User: The target is the glycine cleavage system H protein from Metamycoplasmataceae: MKKFANYLIVEKENNDYIVSMSPELQDDIGSVWYLKLHEEKSDVSAGEVIIDLEASKTIASIKVPLSGKIIEWNKEAVETPKDLSSASRDKNWLVKMTNVDPKEFENLEDY

The starting design is an antibody Fv: VH: QVQLVQSGAEVKKPGSSVKVSCKASGGTFSDANIHWVRQAPGQGLEWMGGIYLILEAIDYNQRFKGRVTITADESTSTAYMELSSLRSEDTAVYYCARNAGRGEEISTIAYWGQGTLVTVSS VL: DIVMTQTPLSLSVTPGQPASISCRSSQSLDDEYRKGQLHWYLQKPGQSPQLLIYFVSKRASGVPDRFSGSGSGTDFTLKISRVEAEDVGVYYCMQSFQLPFTFGQGTKLEIK

Structure prediction before any mutation:
Amino acid sequence: MKKFANYLIVEKENNDYIVSMSPELQDDIGSVWYLKLHEEKSDVSAGEVIIDLEASKTIASIKVPLSGKIIEWNKEAVETPKDLSSASRDKNWLVKMTNVDPKEFENLEDY
Amino acid sequence: QVQLVQSGAEVKKPGSSVKVSCKASGGTFSDANIHWVRQAPGQGLEWMGGIYLILEAIDYNQRFKGRVTITADESTSTAYMELSSLRSEDTAVYYCARNAGRGEEISTIAYWGQGTLVTVSS
Amino acid sequence: DIVMTQTPLSLSVTPGQPASISCRSSQSLDDEYRKGQLHWYLQKPGQSPQLLIYFVSKRASGVPDRFSGSGSGTDFTLKISRVEAEDVGVYYCMQSFQLPFTFGQGTKLEIK
């Protein structure tokens, strides 16, 4: 089951939540050429900026869609930012989160 | 049916500023990408800049470097474009335009306002 | 800036006859993941521009099927299979591949 928030797709896997680029976000920003992960952040509240990006059609900040804890970052995207434009979640994922309130996830819009 | 209604025509002196409004209706404003495009008399179309409301991003054509300011007010569903240090070469029709909205395939400029003539003369 | 070049700049067509407009970009509008960042607009006399074709070949809502688009890379074409009186105006291509977004210089279509 895919959820949509802040231009991002959120999917639950076991007790973890994967946050990835949406087609809508990819369309609006174009090809990404620079990515800054705010890796110092761990416990976050919904709406906090976690990623800054520069792309061919805009410069944007990605806000986390759920409160919780970030346990993994897509560090490969820093080395090959253009791959965030892929349709494949292998390449377009951003963060993995835990400690998310299941009610907060269920209240997100279905994708 | 998305509608964009712009403020009326203006006559300005060189060196002054103009602020054109663009009020949106018939769609969701909070997910809009609002663009400003101008057309000098008898000339083609020139993209000036845009504002992406979900992303909270603002982009400008470097040709207008420092002279264009784009803003939006979500409470009134209105976007604004201000052009400063006006010159006679800035005489043009100024259009606001937006994408079709979320859930539509069209992510490019789809709906246009009626245009606002700005005349710069001494 | 990506320069968009349209040919011809002016076109005079007998009603019922076909018309073809070319648009060339100074660099490819395709990359590994993104294709066809090219769109067509029609500005009828005294009106605002209106979206005609998006992503090279997709017709906007309400656009007759006599309008079609094709192309890739740097070469794009808009075709009208049978020109009607309501088709008069100026046709513009636009690229949305990168900032700044840029338009072709326009092609004026007239009826003979």

How does it sit on the target?

Reply: Every structure and outcome here is a computed estimate, and none has been measured. Numbering runs sequentially along each chain.

VH Asn33 and Tyr52 meet the target's helical Asp28, while VH Ile54 and Leu55 lie against target Tyr7. VH Glu56 and Arg102 form salt bridges with target Lys63 and Glu109, respectively. VL CDR3 holds the target's Ser56–Lys57 loop, and VL Tyr33 rests around target Lys82 to Ser86. This design is our initial reference.

User: One candidate has histidine in place of VH Arg102, leucine in place of VL Glu32 and glutamine in place of VL Arg34. The originals bond to target Glu109, Lys82 and Ser56, respectively. How does it fare?

Reply: It comes out far behind in the prediction. VH His102 hydrogen-bonds to target Glu109, VL Leu32 touches target Ser85, and VL Gln34 finds no stable partner. Losing two salt bridges may contribute, but no mutation is isolated.

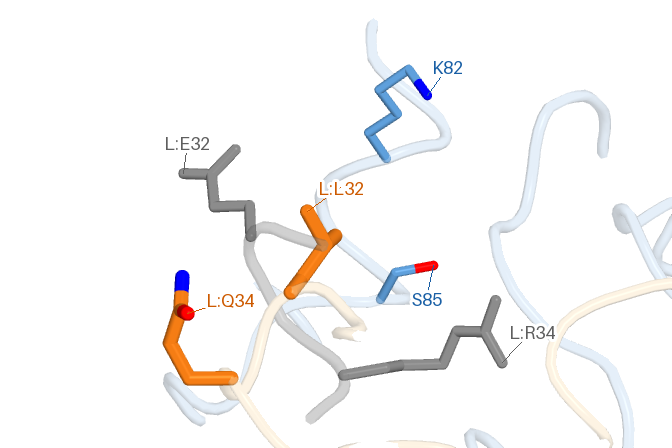
VL Gln34 and Leu32 near target Lys82 and Ser85, with the old binder overlaid on the new pose (old side chains gray, new orange, target blue). These views use one predicted model apiece and draw its polar contacts as dashes; the description keeps to bonds found in a majority of the models.

User: What about tyrosine in place of VH Ser107, which touches target Asp27?

Reply: That underperforms in silico. The tyrosine makes no lasting target contact, so its ring probably fits poorly beside the aspartate.

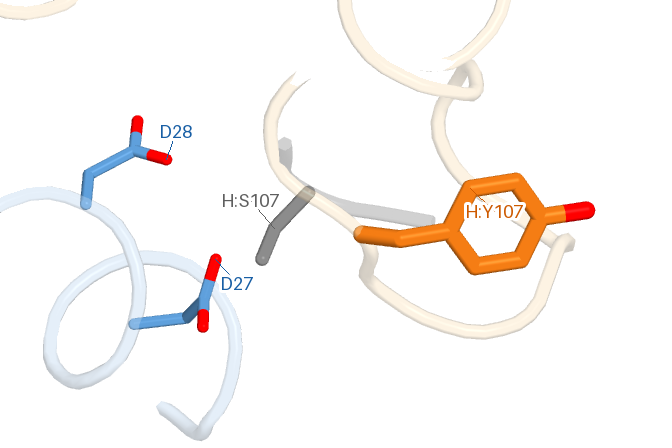
Tyrosine in place of VH Ser107, with target Asp27 and Asp28.

User: And histidine in place of VH Ile54, which lies against target Tyr7?

Reply: It outperforms in silico and becomes the reference. Histidine keeps that contact and adds a hydrogen bond to target Asp28, while VH Asp31 gains one to target Tyr7. A polar ring plausibly suits a spot between an aromatic residue and an acid.

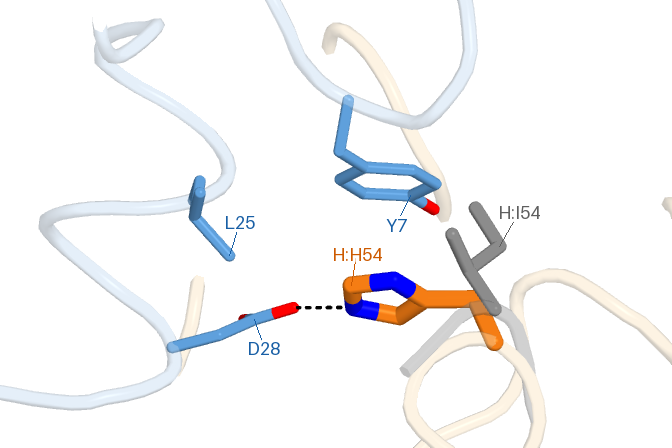
Histidine in place of VH Ile54, with target Tyr7, Leu25 and Asp28.

User: Take tyrosine in place of VH Ser107, alanine in place of VL Glu32 and tyrosine in place of VL Ser96. The originals respectively touch target Asp27, pair with Lys82 and graze Lys57. What happens?

Reply: This candidate underperforms badly in silico. Its placement on the target is too uncertain for contacts to explain why.

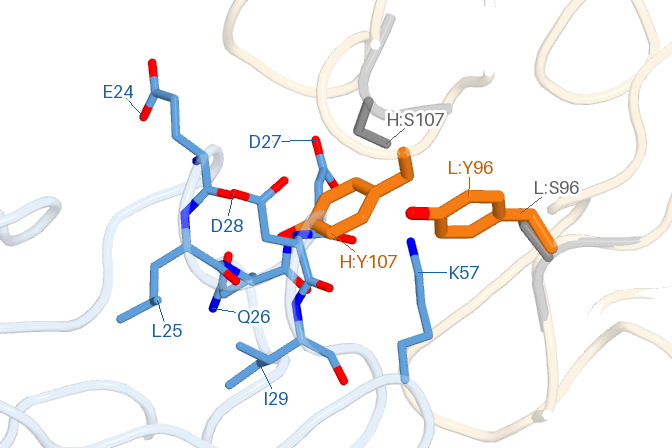
VH Tyr107 and VL Tyr96 overlaid on the earlier design's pose, with target Glu24 through Ile29 and Lys57.

User: How about lysine in place of VH Asn33, histidine in place of VH Tyr52 and aspartate in place of VL Ser96? The asparagine hydrogen-bonds to target Asp28, the tyrosine contacts target Asp28 and Thr58, and the serine grazes target Lys57.

Reply: The combination comes out ahead in the prediction, and all three mutations enter the reference. VH Lys33 forms a salt bridge with target Asp28, while VH His52 and VL Asp96 only brush the target. Complementary charges may help, though credit cannot be divided.

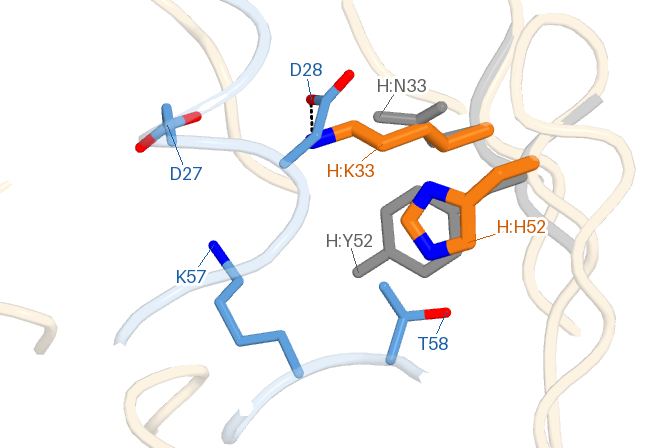
The mutations to VH His52 and Lys33, with target Asp27, Asp28, Lys57 and Thr58.

User: What does isoleucine do in place of VL Arg34, which touches target Gly30 and hydrogen-bonds to Ser56?

Reply: The prediction is about level, so arginine stays. Isoleucine lies against target Gly30 and Ser31, and VL Gln37 gains a hydrogen bond to target Lys57, perhaps offsetting the lost one.

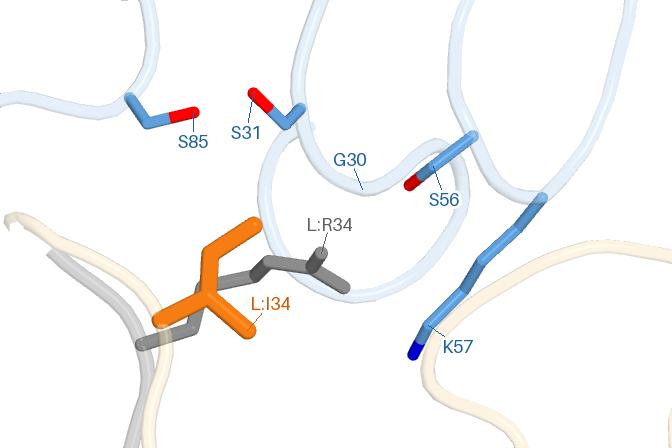
Isoleucine in place of VL Arg34, with target Gly30, Ser31 and Ser56.

User: And lysine in place of VH Ser107, currently hydrogen-bonded to target Asp27?

Reply: It roughly ties in silico and is not kept. Lysine forms a salt bridge with that aspartate, but the cost of shedding water and restraining a flexible side chain may cancel the gain.

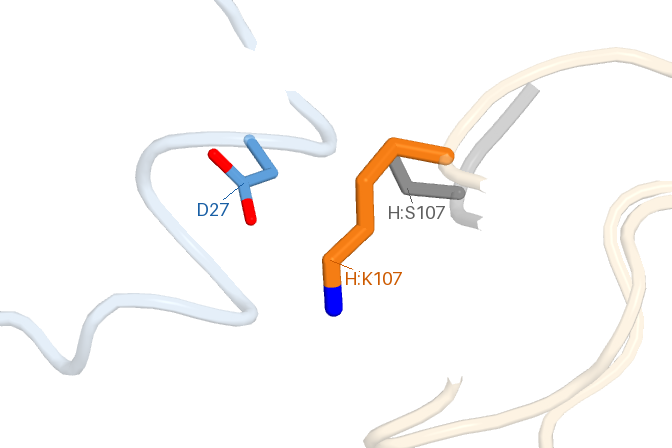
Lysine in place of VH Ser107, with target Asp27.

User: Consider asparagine in place of VH Lys33 and isoleucine in place of VH His52. The lysine pairs with target Asp28, and the histidine skims target Asp28, Lys57 and Thr58. How does that compare?

Reply: It outperforms the reference in silico and replaces it. The restored VH Asn33 hydrogen-bonds to target Asp28, and VH Ile52 settles against target Asp28 and Thr58. Closer packing by the branched side chain is a plausible reason, although the mutations come together.

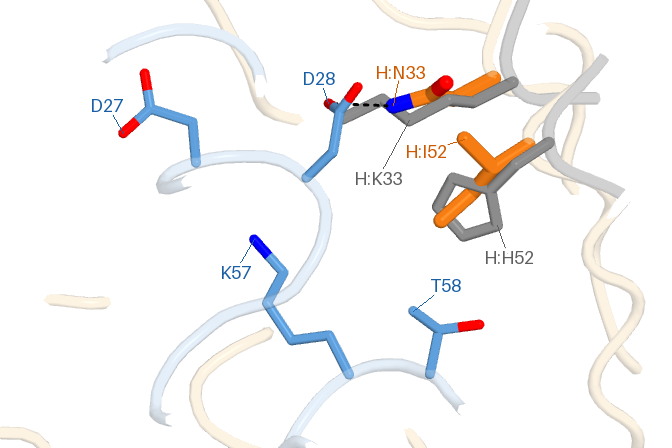
The mutations to VH Ile52 and Asn33, with target Asp28, Lys57 and Thr58.

User: What about isoleucine in place of VL Glu32, which pairs with target Lys82 but sits near the like-charged Asp83?

Reply: Little changes in the prediction, and glutamate stays. Isoleucine has no consistent target contact, but VL Asp31 takes over the salt bridge, which may compensate.

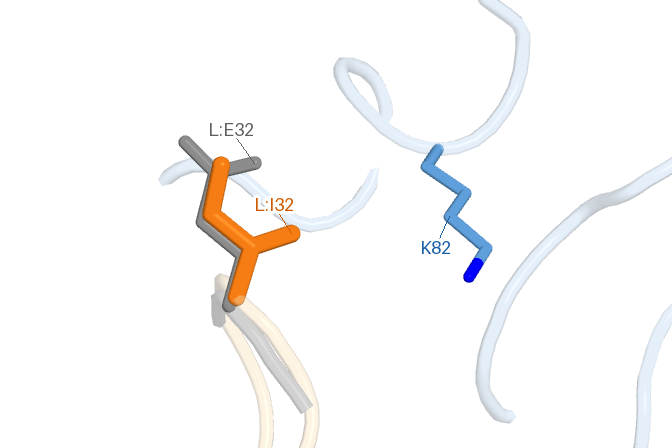
Isoleucine in place of VL Glu32, with target Lys82.

User: And phenylalanine in place of VH His54, which contacts target Tyr7 and hydrogen-bonds to Asp28?

Reply: It comes out behind in the prediction. Phenylalanine touches target Asn6 and Tyr7 but cannot make that hydrogen bond, and VH Asp31 loses its bond to target Tyr7. Since isoleucine also trails histidine here, polarity seems to matter beyond packing.

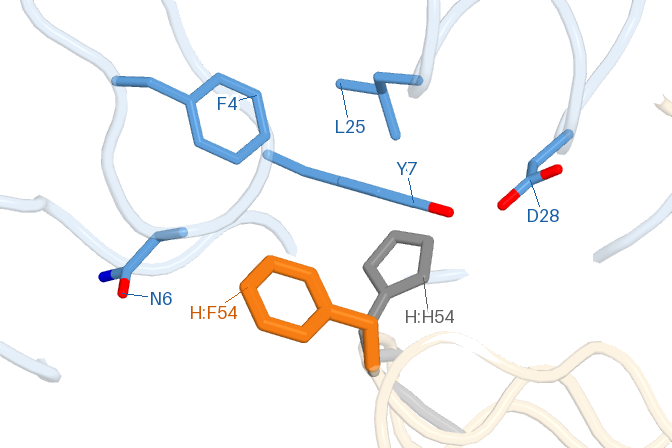
Phenylalanine in place of VH His54, with target Asn6, Tyr7 and Asp28.

User: Another candidate has tyrosine in place of VH Asp59 and phenylalanine in place of VH Arg102. The aspartate hydrogen-bonds to target Thr58, while the arginine lies along target Phe4 and Tyr7 and pairs with Glu109. What is the result?

Reply: It underperforms by a wide margin in silico. VH Tyr59 only grazes target Lys57 and Thr58. VH Phe102 contacts target Phe4, Tyr7 and Glu24, without the salt bridge. Either lost polar interaction could matter.

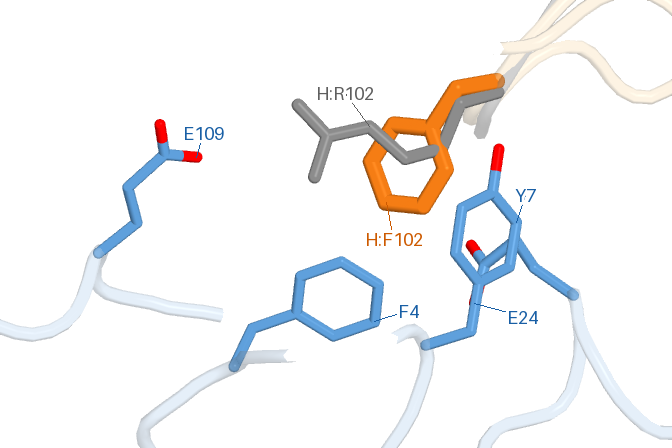
Phenylalanine in place of VH Arg102, with target Phe4, Tyr7, Glu24 and Glu109.

User: How does tyrosine fare in place of VH Ala57, which just reaches target Thr58 and Ile59?

Reply: The prediction puts it behind. Tyrosine contacts both more fully, but VH Ile52 loses target Thr58, VH Leu55 loses target Leu25, and VH Glu56 loses its salt bridge. The added bulk probably displaces its neighbors.

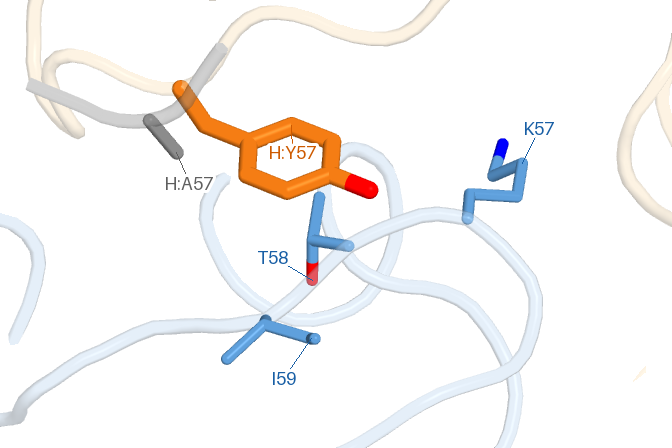
Tyrosine in place of VH Ala57, with target Lys57, Thr58 and Ile59.

User: What of aspartate in place of VL Glu32, the partner of target Lys82, plus isoleucine in place of VL Arg34, which contacts target Gly30, Ser31 and Ser56?

Reply: The pair is about even in silico, so the reference stands. The shorter acid scarcely reaches target Lys82, and isoleucine keeps the packing but not the hydrogen bond. New bonds from VL Asp31 and Gln37 to target Ser31 and Lys57 may make up the difference.

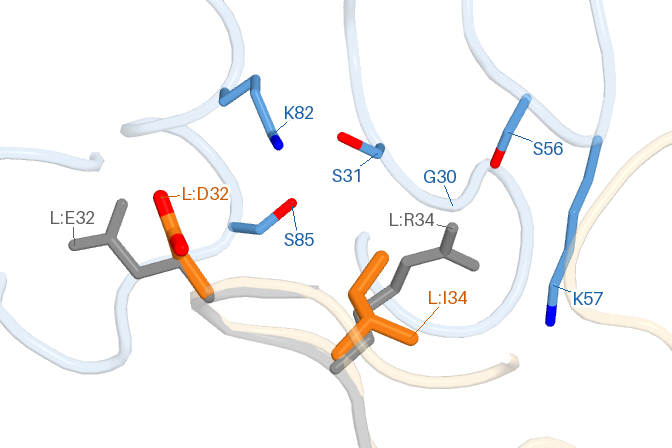
The mutations to VL Ile34 and Asp32, with target Gly30, Ser31, Ser56 and Lys82.

User: Suppose we have leucine in place of VH Arg102, glutamate in place of VH Gly103 and glutamate in place of VL Asp31. The arginine engages target Phe4, Tyr7 and Glu109, and the others lightly touch target Glu24 and Ser31, respectively.

Reply: That roughly matches the reference in the prediction and is not carried forward. VH Leu102 contacts target Phe4, Tyr7 and Glu24, VH Glu103 has no stable partner, and VL Glu31 hydrogen-bonds to target Ser31. The arginine's salt bridge thus appears dispensable, at least in this combination.

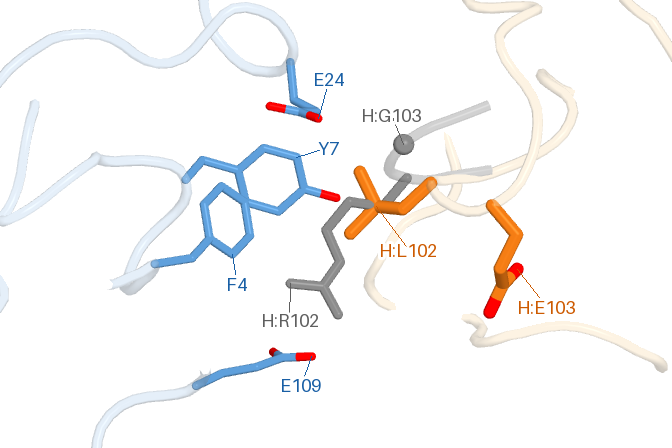
The mutations to VH Leu102 and Glu103, with target Phe4, Tyr7, Glu24 and Glu109.

User: And tyrosine in place of VH Leu55, which rests on target Leu25 and Ala60, with leucine in place of VH Asp59, which hydrogen-bonds to target Thr58?

Reply: This candidate falls far behind in the prediction. VH Tyr55 contacts target Tyr7, Leu25 and Asp28, but the hydrogen bond to target Thr58 disappears, as do VH His54's hydrogen bond and VH Glu56's salt bridge. Both candidates lacking VH Asp59 fare poorly, suggesting it matters, though neither isolates it.

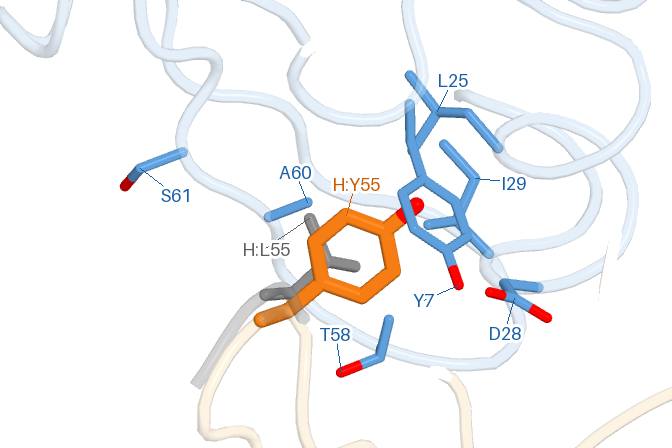
Tyrosine in place of VH Leu55, with target Tyr7, Leu25, Asp28 and Ala60.

User: Which design leads overall?

Reply: The one with isoleucine in place of VH Tyr52, histidine in place of VH Ile54 and aspartate in place of VL Ser96. It comes out far ahead of the start in the prediction, with a confidently modelled interface.

Its sequence is: VH: QVQLVQSGAEVKKPGSSVKVSCKASGGTFSDANIHWVRQAPGQGLEWMGGIILHLEAIDYNQRFKGRVTITADESTSTAYMELSSLRSEDTAVYYCARNAGRGEEISTIAYWGQGTLVTVSS VL: DIVMTQTPLSLSVTPGQPASISCRSSQSLDDEYRKGQLHWYLQKPGQSPQLLIYFVSKRASGVPDRFSGSGSGTDFTLKISRVEAEDVGVYYCMQDFQLPFTFGQGTKLEIK

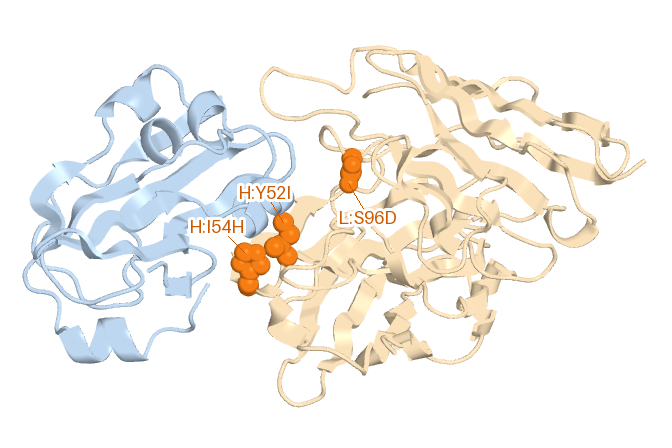
The whole final complex, with the target pale blue, the binder pale orange and side chains that differ from the start as orange spheres.

User: What does this target want from a binder?

Reply: The predictions favor hydrogen bonds and compact packing around target Asp28, Tyr7 and Thr58. A polar ring, VH His54, has the clearest support. Alongside it, VH Asn33 and Asp59 supply short hydrogen-bonding side chains, VH Ile52 and Leu55 supply aliphatic packing, and VH Glu56 offers an acid to target Lys63.

In VL, Phe97 and Leu99 bond through their backbones to target Ser56, Phe101 meets target Lys57, and Tyr33 covers the patch around target Asp83, though no candidate varies these. VL positions 32 and 34 tolerate some substitution, and VH 102 accepts leucine against target Phe4 and Tyr7 in one combination.

The predictions discourage tyrosine at VH 57 or 107, nonpolar residues at VH 54 and, less certainly, replacing VH Asp59. They favor preserving this polar network over adding bulk that disturbs it.